Side-chain substitutions in a minibinder against a PepSY domain-containing protein

The binder covers a mixed surface on a PepSY domain-containing protein from Actinomycetes, made up of strands, neighbouring loops and a stretch of helix. Hydrophobic side chains lie there among charged and polar ones.

Target sequence: MFGRRAWEPAIATILLVHIKRVSSDGLTPTREWSADVTRADGSVRRAKIDEPRWVTDFWPPDAGAVVKVEVDPRTGAVRFDVKNDPQLSLRGQEKLRAEQFKRSLDD

Starting binder, 75 residues: QTYKQRMAQRLVREVNELLRQMVKAFGAGDVARGQRLADEAARKIDRVADDYGDPMSALRLEQRLRSLLQIHAQQ

Folding the sequences together gives this model.
């Protein structure tokens, strides 16, 4: 029986954000994250997560954030799940901020 | 393109120029100038969202400003 391995959903608790370098014009950082990654079976592993280069709507998470990631079960590689976590996108940030303001008025 | 879209694009270019100047000021050790440029950039970013109705460009610029301050204003 042969099948492709799919990326598995997991949760990352962001520990640190490291700026590796900045572009020559000074405006574009290249980042990496360290995180504790909790998989569906409850196991936790420390992992490095690279900045997604092909995602134009990415919002980089800060230390302390708890965000959705995906794990390649064969290699252990971890990537941000920008599509499914509104914390990780510009549009998601807009919606979350609107929701936070609305809740502040309820209290 | 509409008038509001053209004005938003102009402001985006102006903010990116302010950010370049801010990075140079911090790199030269001129912290006070760097902070003044950051404040001016923040005000213009607010105008992109509030006056010209382009909250997505404003969010992109805000993210950039925040990242650059974390890099250059951490002392």
């Amino acid at each position: 029986m042969f099948g492709r391995r799919a990326w598995e959903p997991a949760i990352a608790t962001i520990l640190l954000v490291h700026i590796k370098r900045v572009s020559s014009d000074g405006l574009t950082p290249t980042r990496e994250w360290s995180a504790d990654v909790t998989r569906a079976d409850g196991s936790v592993r420390r992992a490095k997560i690279d900045e997604p280069r092909w995602v134009t709507d990415f919002w980089p998470p800060d230390a302390g954030a708890v965000v959705k990631v995906e794990v390649d079960p064969r290699t252990g590689a971890v990537r941000f799940d920008v599509k499914n976590d509104p914390q990780l996108s510009l549009r998601g940030q807009e919606k979350l901020r609107a929701e936070q303001f609305k809740r502040s008025l309820d209290d | 393109q509409t008038y509001k879209q053209r004005m938003a694009q102009r402001l985006v270019r102006e903010v990116n120029e302010l950010l370049r100047q801010m990075v140079k000021a911090f790199g030269a050790g001129d912290v006070a100038r760097g902070q003044r440029l950051a404040d001016e950039a923040a005000r213009k970013i607010d105008r992109v969202a509030d006056d010209y109705g382009d909250p997505m460009s404003a969010l992109r610029l805000e993210q950039r400003l925040r990242s650059l301050l974390q890099i250059h204003a951490q002392q």

All structures and binding outcomes here are computational estimates, and none has been measured. Every substitution is in the binder. Each mutant is built from and compared with the reference, the best design so far, which is initially the starting binder.

Q: Is the binder predicted to be worse than the reference after Gln63→Trp/Arg66→Asn?

A: Yes, it is predicted to bind worse. In the reference's third helix, Gln63 rests against target Trp59 and Pro60, and Arg66 forms a salt bridge with target Asp62. The mutant cannot be placed reliably. Added bulk or lost charge could be responsible.

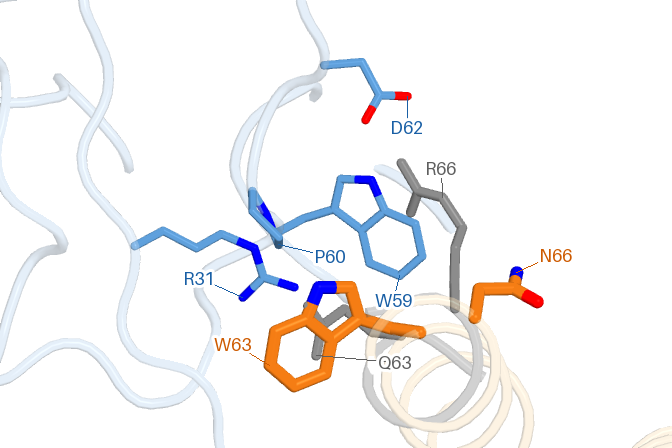
Gln63→Trp/Arg66→Asn near target Arg31, Trp59, Pro60 and Asp62, with old side chains gray, new ones orange and target residues blue. Dashes in these pictures mark polar contacts in a single prediction; a bond that most other predictions lack is treated as absent in the text.

Q: Does Leu59→Val/Gln63→Ala weaken or strengthen the modelled association?

A: It weakens it. Binder Leu59, also in helix 3, lies against Leu90, Glu94 and Arg97 of the target helix. Both replacements are shorter and may leave gaps, but the mutant's binding position is uncertain.

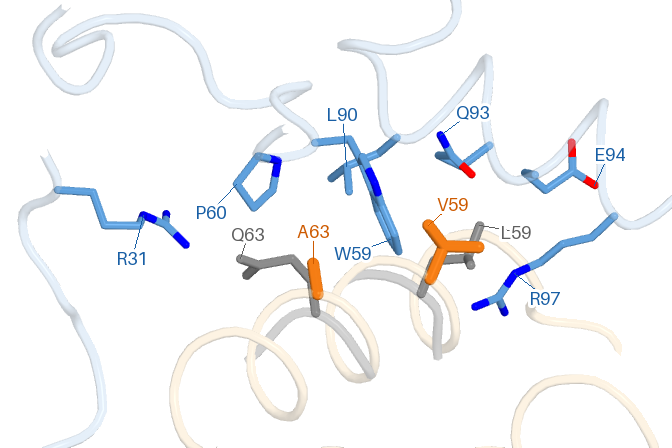
Leu59→Val/Gln63→Ala near target Trp59, Pro60, Leu90, Glu94 and Arg97.

Q: Does Leu59→Tyr/Gln63→Met strengthen the binder's predicted hold?

A: No, predicted binding gets weaker. A broad ring replaces the leucine facing the target helix, and methionine removes the amide beside target Trp59. No dependable arrangement emerges, and the two effects cannot be separated here.

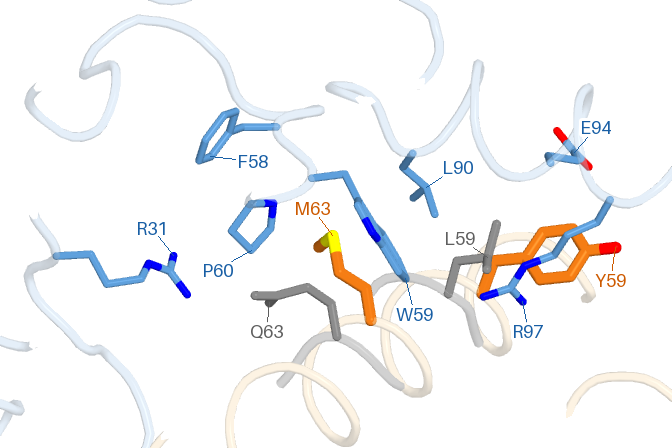
Leu59→Tyr/Gln63→Met near target Phe58, Trp59, Pro60, Leu90 and Arg97.

Q: Is it correct that the Ser67→Tyr mutant is expected to outperform the reference?

A: No, it is expected to underperform. Ser67, in helix 3, hydrogen-bonds to target Arg31. The mutant has no clear placement, possibly because tyrosine is too large to preserve that bond.

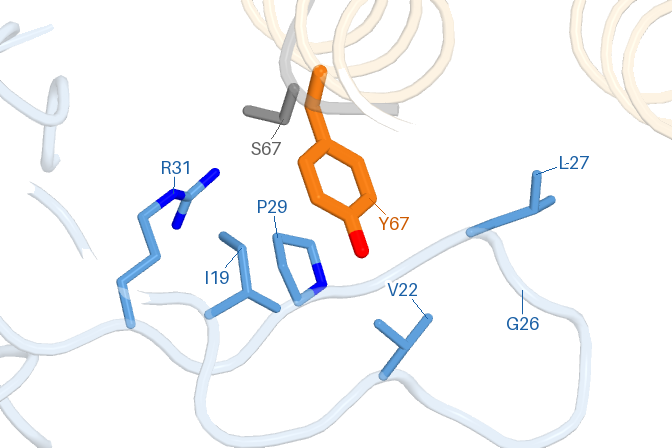
Ser67→Tyr near target Ile19, Val22, Pro29 and Arg31.

Q: Does Leu59→Tyr alone give a worse predicted binder than the reference?

A: Yes, it does. Leucine's contacts with the target helix give way to an uncertain complex even with binder Gln63 intact, suggesting that the ring itself fits poorly.

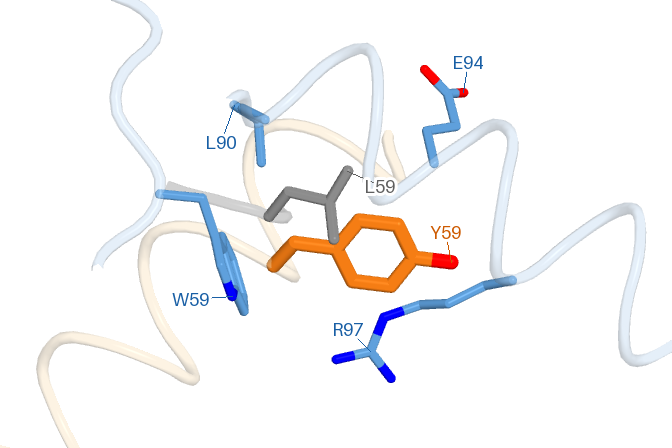
Leu59→Tyr near target Trp59, Leu90, Glu94 and Arg97.

Q: Does Leu59→Glu weaken or strengthen the computed association?

A: It weakens it, leaving no trustworthy binding position. Glutamate could in principle pair with target Arg97, but it sacrifices hydrophobic contact with target Leu90 and brings like charge near target Glu94. Leucine probably suits the nonpolar parts of these side chains better.

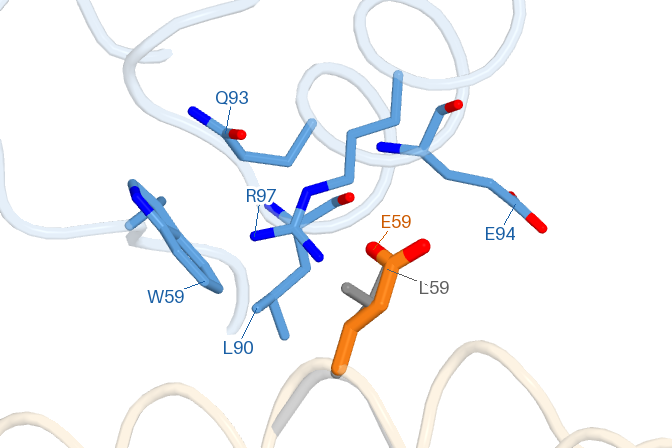
Leu59→Glu, overlaid on the reference pose, near target Trp59, Leu90, Glu94 and Arg97.

Q: Does Val23→Ile strengthen the modelled hold on the target?

A: Yes, predicted binding strengthens, and this mutant becomes the reference. Val23, in helix 1, grazes target Gly26, while the longer isoleucine also brushes target Leu27. Binder Asn16 now meets that leucine and binder Arg64 hydrogen-bonds to target Thr28, although binder Ile71 loses target Val22. The gain may reflect better seating against the loop.

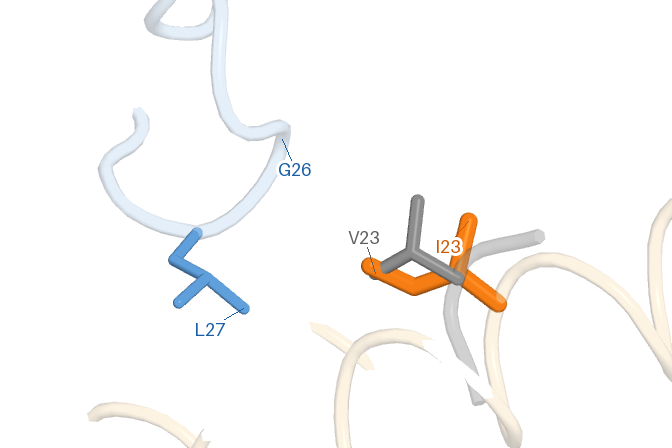
Val23→Ile near target Gly26 and Leu27.

Q: Is it correct that Arg64→Tyr/Arg66→Phe outperforms the reference in predicted binding?

A: No, it falls far short. In this reference, Arg64 of helix 3 lies against target Leu27 and hydrogen-bonds to its backbone and to target Thr28, while Arg66 only skims target Trp59. The aromatic pair removes two positive charges and leaves the complex poorly defined. Neither substitution can be blamed alone.

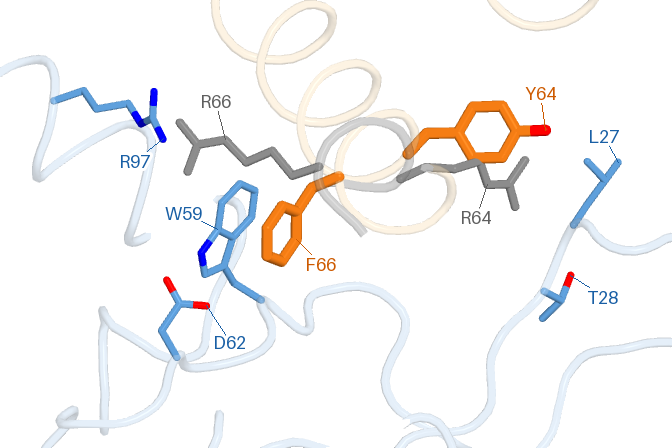
Arg64→Tyr/Arg66→Phe near target Leu27, Thr28, Trp59 and Asp62.

Q: Is the binder expected to be worse after Arg20→Pro?

A: No, it is predicted to bind far better and becomes the reference. Arg20, in helix 1, leans on target Leu27, whereas proline makes no lasting contact. Binder Met56, Leu59 and Glu62 gain contacts with target Glu94, Gln93 and Trp59 respectively, while some others disappear. Proline often bends helices and might reseat the binder, but the contacts do not explain so large a gain.

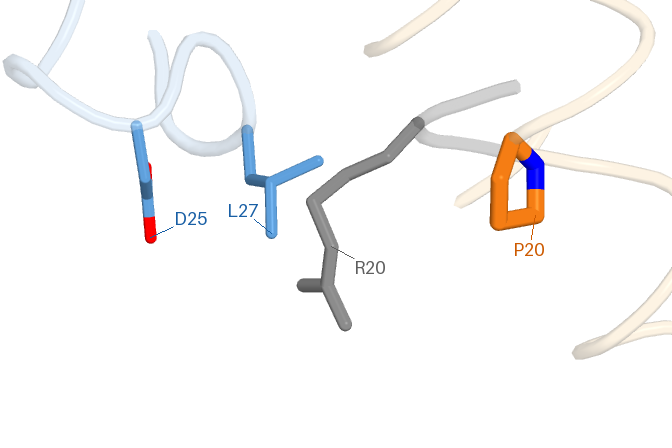
Arg20→Pro near target Asp25 and Leu27.

Q: Does Ile23→Val weaken or strengthen the predicted association?

A: It weakens it. Valine actually contacts target Leu27 more fully than isoleucine does here, so local packing is no explanation. The cost may lie in helix 3, where Gln63 and Arg66 lose hydrogen bonds to the backbone of target Phe58 and Pro60.

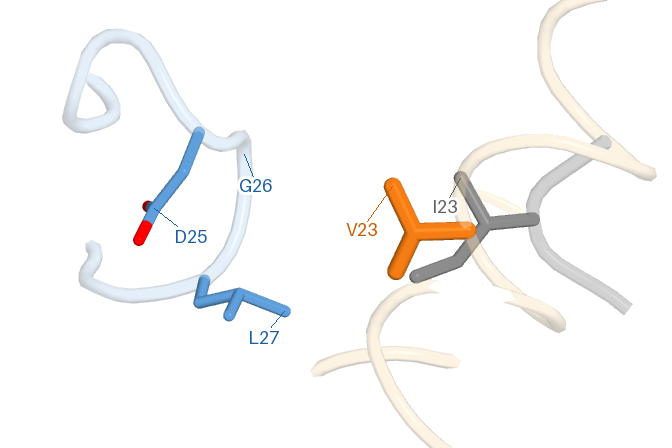
Ile23→Val near target Asp25, Gly26 and Leu27.

Q: Does Leu68→Glu strengthen the binder's computed hold?

A: No, predicted binding gets far weaker. Leu68, in helix 3, makes a hydrophobic contact with target Leu27. The mutant cannot be positioned with confidence, plausibly because burying a charge against leucine is costly.

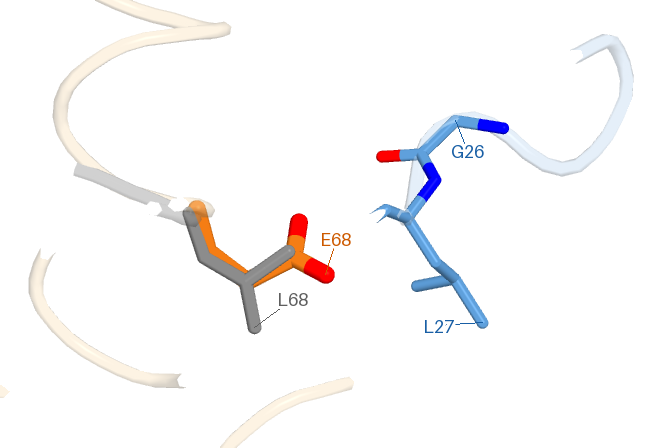
Leu68→Glu, overlaid on the reference pose, near target Gly26 and Leu27.

Q: Is it correct that the Arg66→Trp mutant is predicted to outperform the reference?

A: No, it underperforms by a wide margin. Arg66 now lies along target Trp59, hydrogen-bonds to the backbone of target Pro60 and pairs with target Asp62. Tryptophan keeps none of these interactions, and contacts gained elsewhere apparently cannot replace a flexible, positive side chain.

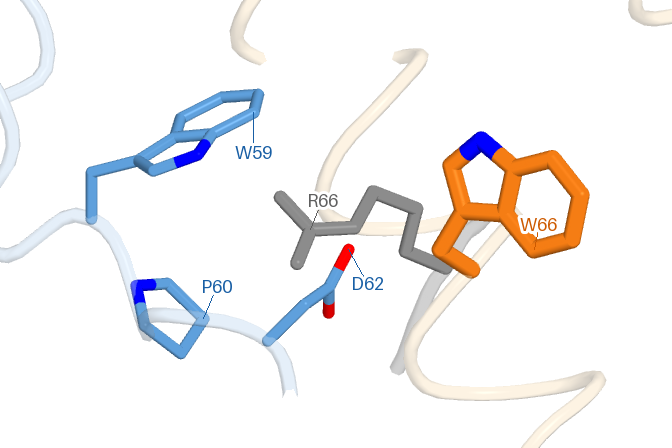
Arg66→Trp near target Trp59, Pro60 and Asp62.

Q: Is the binder modelled as worse after Gln63→Asn?

A: No, it is predicted to bind better and becomes the reference. Asparagine retains glutamine's hydrogen bond to the backbone of target Phe58 and its contact with target Trp59, and adds target Leu90. The shorter amide may let helix 3 sit more snugly.

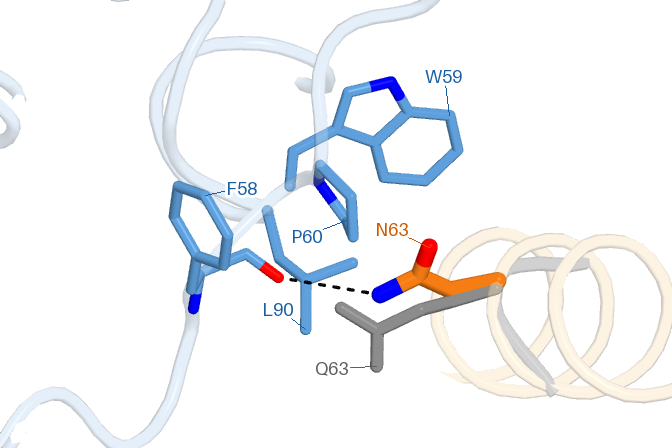
Gln63→Asn near target Phe58, Trp59, Pro60 and Leu90.

Q: Does Ser67→Asn/Leu68→Val weaken or strengthen the expected association?

A: It strengthens it, and both substitutions enter the reference. Like serine, Asn67 touches target Pro29 and hydrogen-bonds to target Arg31. The smaller Val68 only brushes target Leu27, but binder Leu19 and Ile23 now settle against that residue. The target loop may fit closer to helix 1, though neither substitution is tested alone.

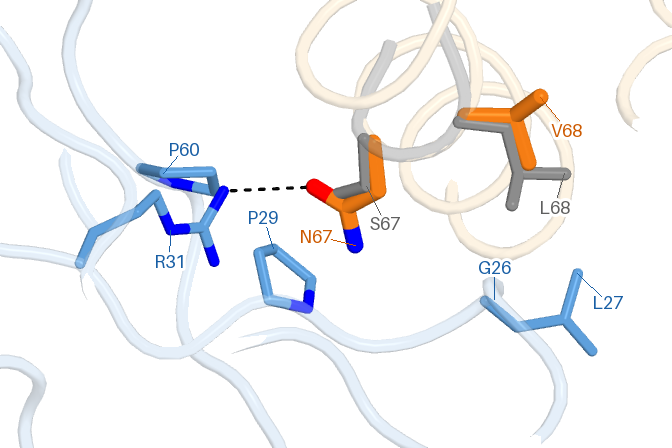
Ser67→Asn/Leu68→Val near target Gly26, Leu27, Pro29 and Arg31.

Q: Does Asn63→Phe strengthen the predicted hold?

A: No, modelled binding gets weaker. Phenylalanine rests on target Trp59 and Pro60, but loses the hydrogen bond to target Phe58 and the contact with target Leu90. Despite its aromatic neighbours, this position seems to favor an amide.

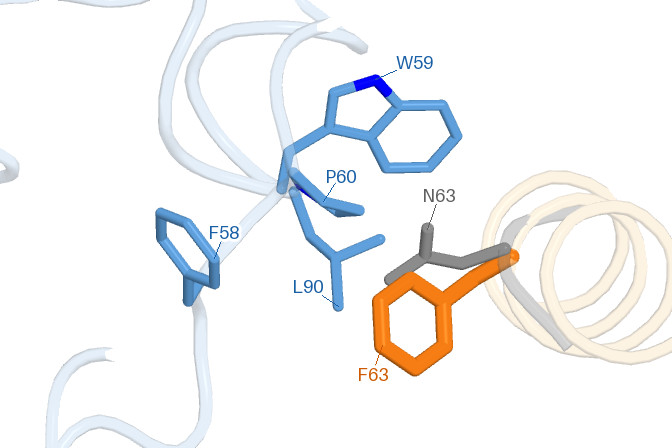
Asn63→Phe near target Phe58, Trp59, Pro60 and Leu90.

Q: Is it correct that Ile23→Val/Arg66→Lys outperforms the reference in computed binding?

A: No, the two are on par, and the reference stays. Valine keeps target Gly26 but loses target Leu27, which binder Val68 now contacts more fully. Lysine loses the hydrogen bond to target Pro60 yet still meets target Trp59 and Asp62, which may preserve most of arginine's contribution.

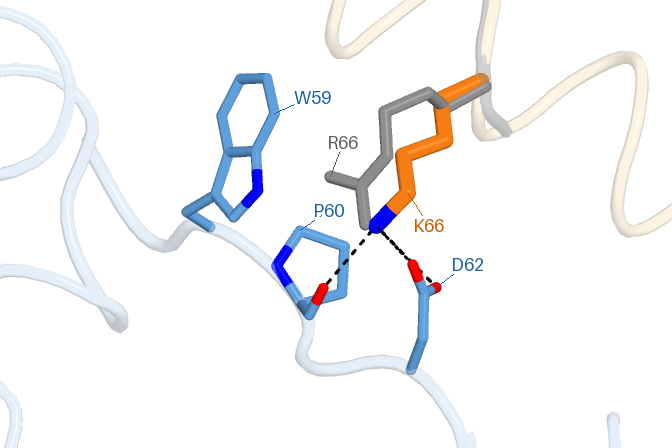
Arg66→Lys near target Trp59, Pro60 and Asp62.

Q: Is the binder predicted to be worse after Arg64→Lys?

A: No, it is expected to bind about the same, and the reference is kept. Arg64 now only grazes target Leu27, and lysine has no persistent contact, so there is probably little to lose.

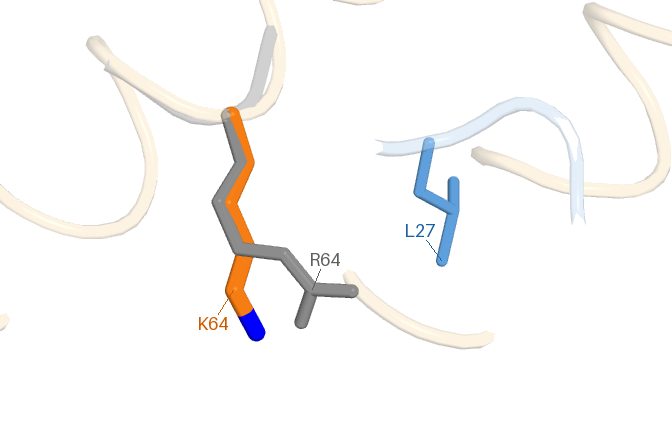
Arg64→Lys near target Leu27.

The best design overall carries Arg20→Pro/Val23→Ile/Gln63→Asn/Ser67→Asn/Leu68→Val. It is predicted to bind far better than the start, with a confidently modelled interface.

Final sequence: QTYKQRMAQRLVREVNELLPQMIKAFGAGDVARGQRLADEAARKIDRVADDYGDPMSALRLENRLRNVLQIHAQQ

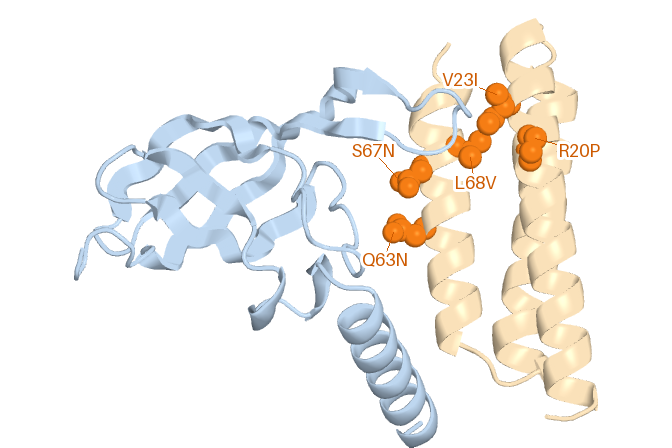
The final complex, with the target pale blue, the binder pale orange and side chains that differ from the start as orange spheres.

The predictions favor an interface carried mainly by binder helix 3. Hydrophobic Met56 and Leu59 cover the target helix, while Glu62 pairs with target Arg97. Binder position 63 favors a short amide bonding to the backbone of target Phe58, position 66 a long positive side chain reaching target Asp62, and position 67 a compact hydrogen-bonding partner for target Arg31. Nonpolar binder residues 19, 23 and 68 suit target Leu27, and proline is favored at binder position 20 despite making no steady contact.

The predictions disfavor glutamate at binder positions 59 and 68, and the aromatic replacements tried at 59, 63, 66 and 67.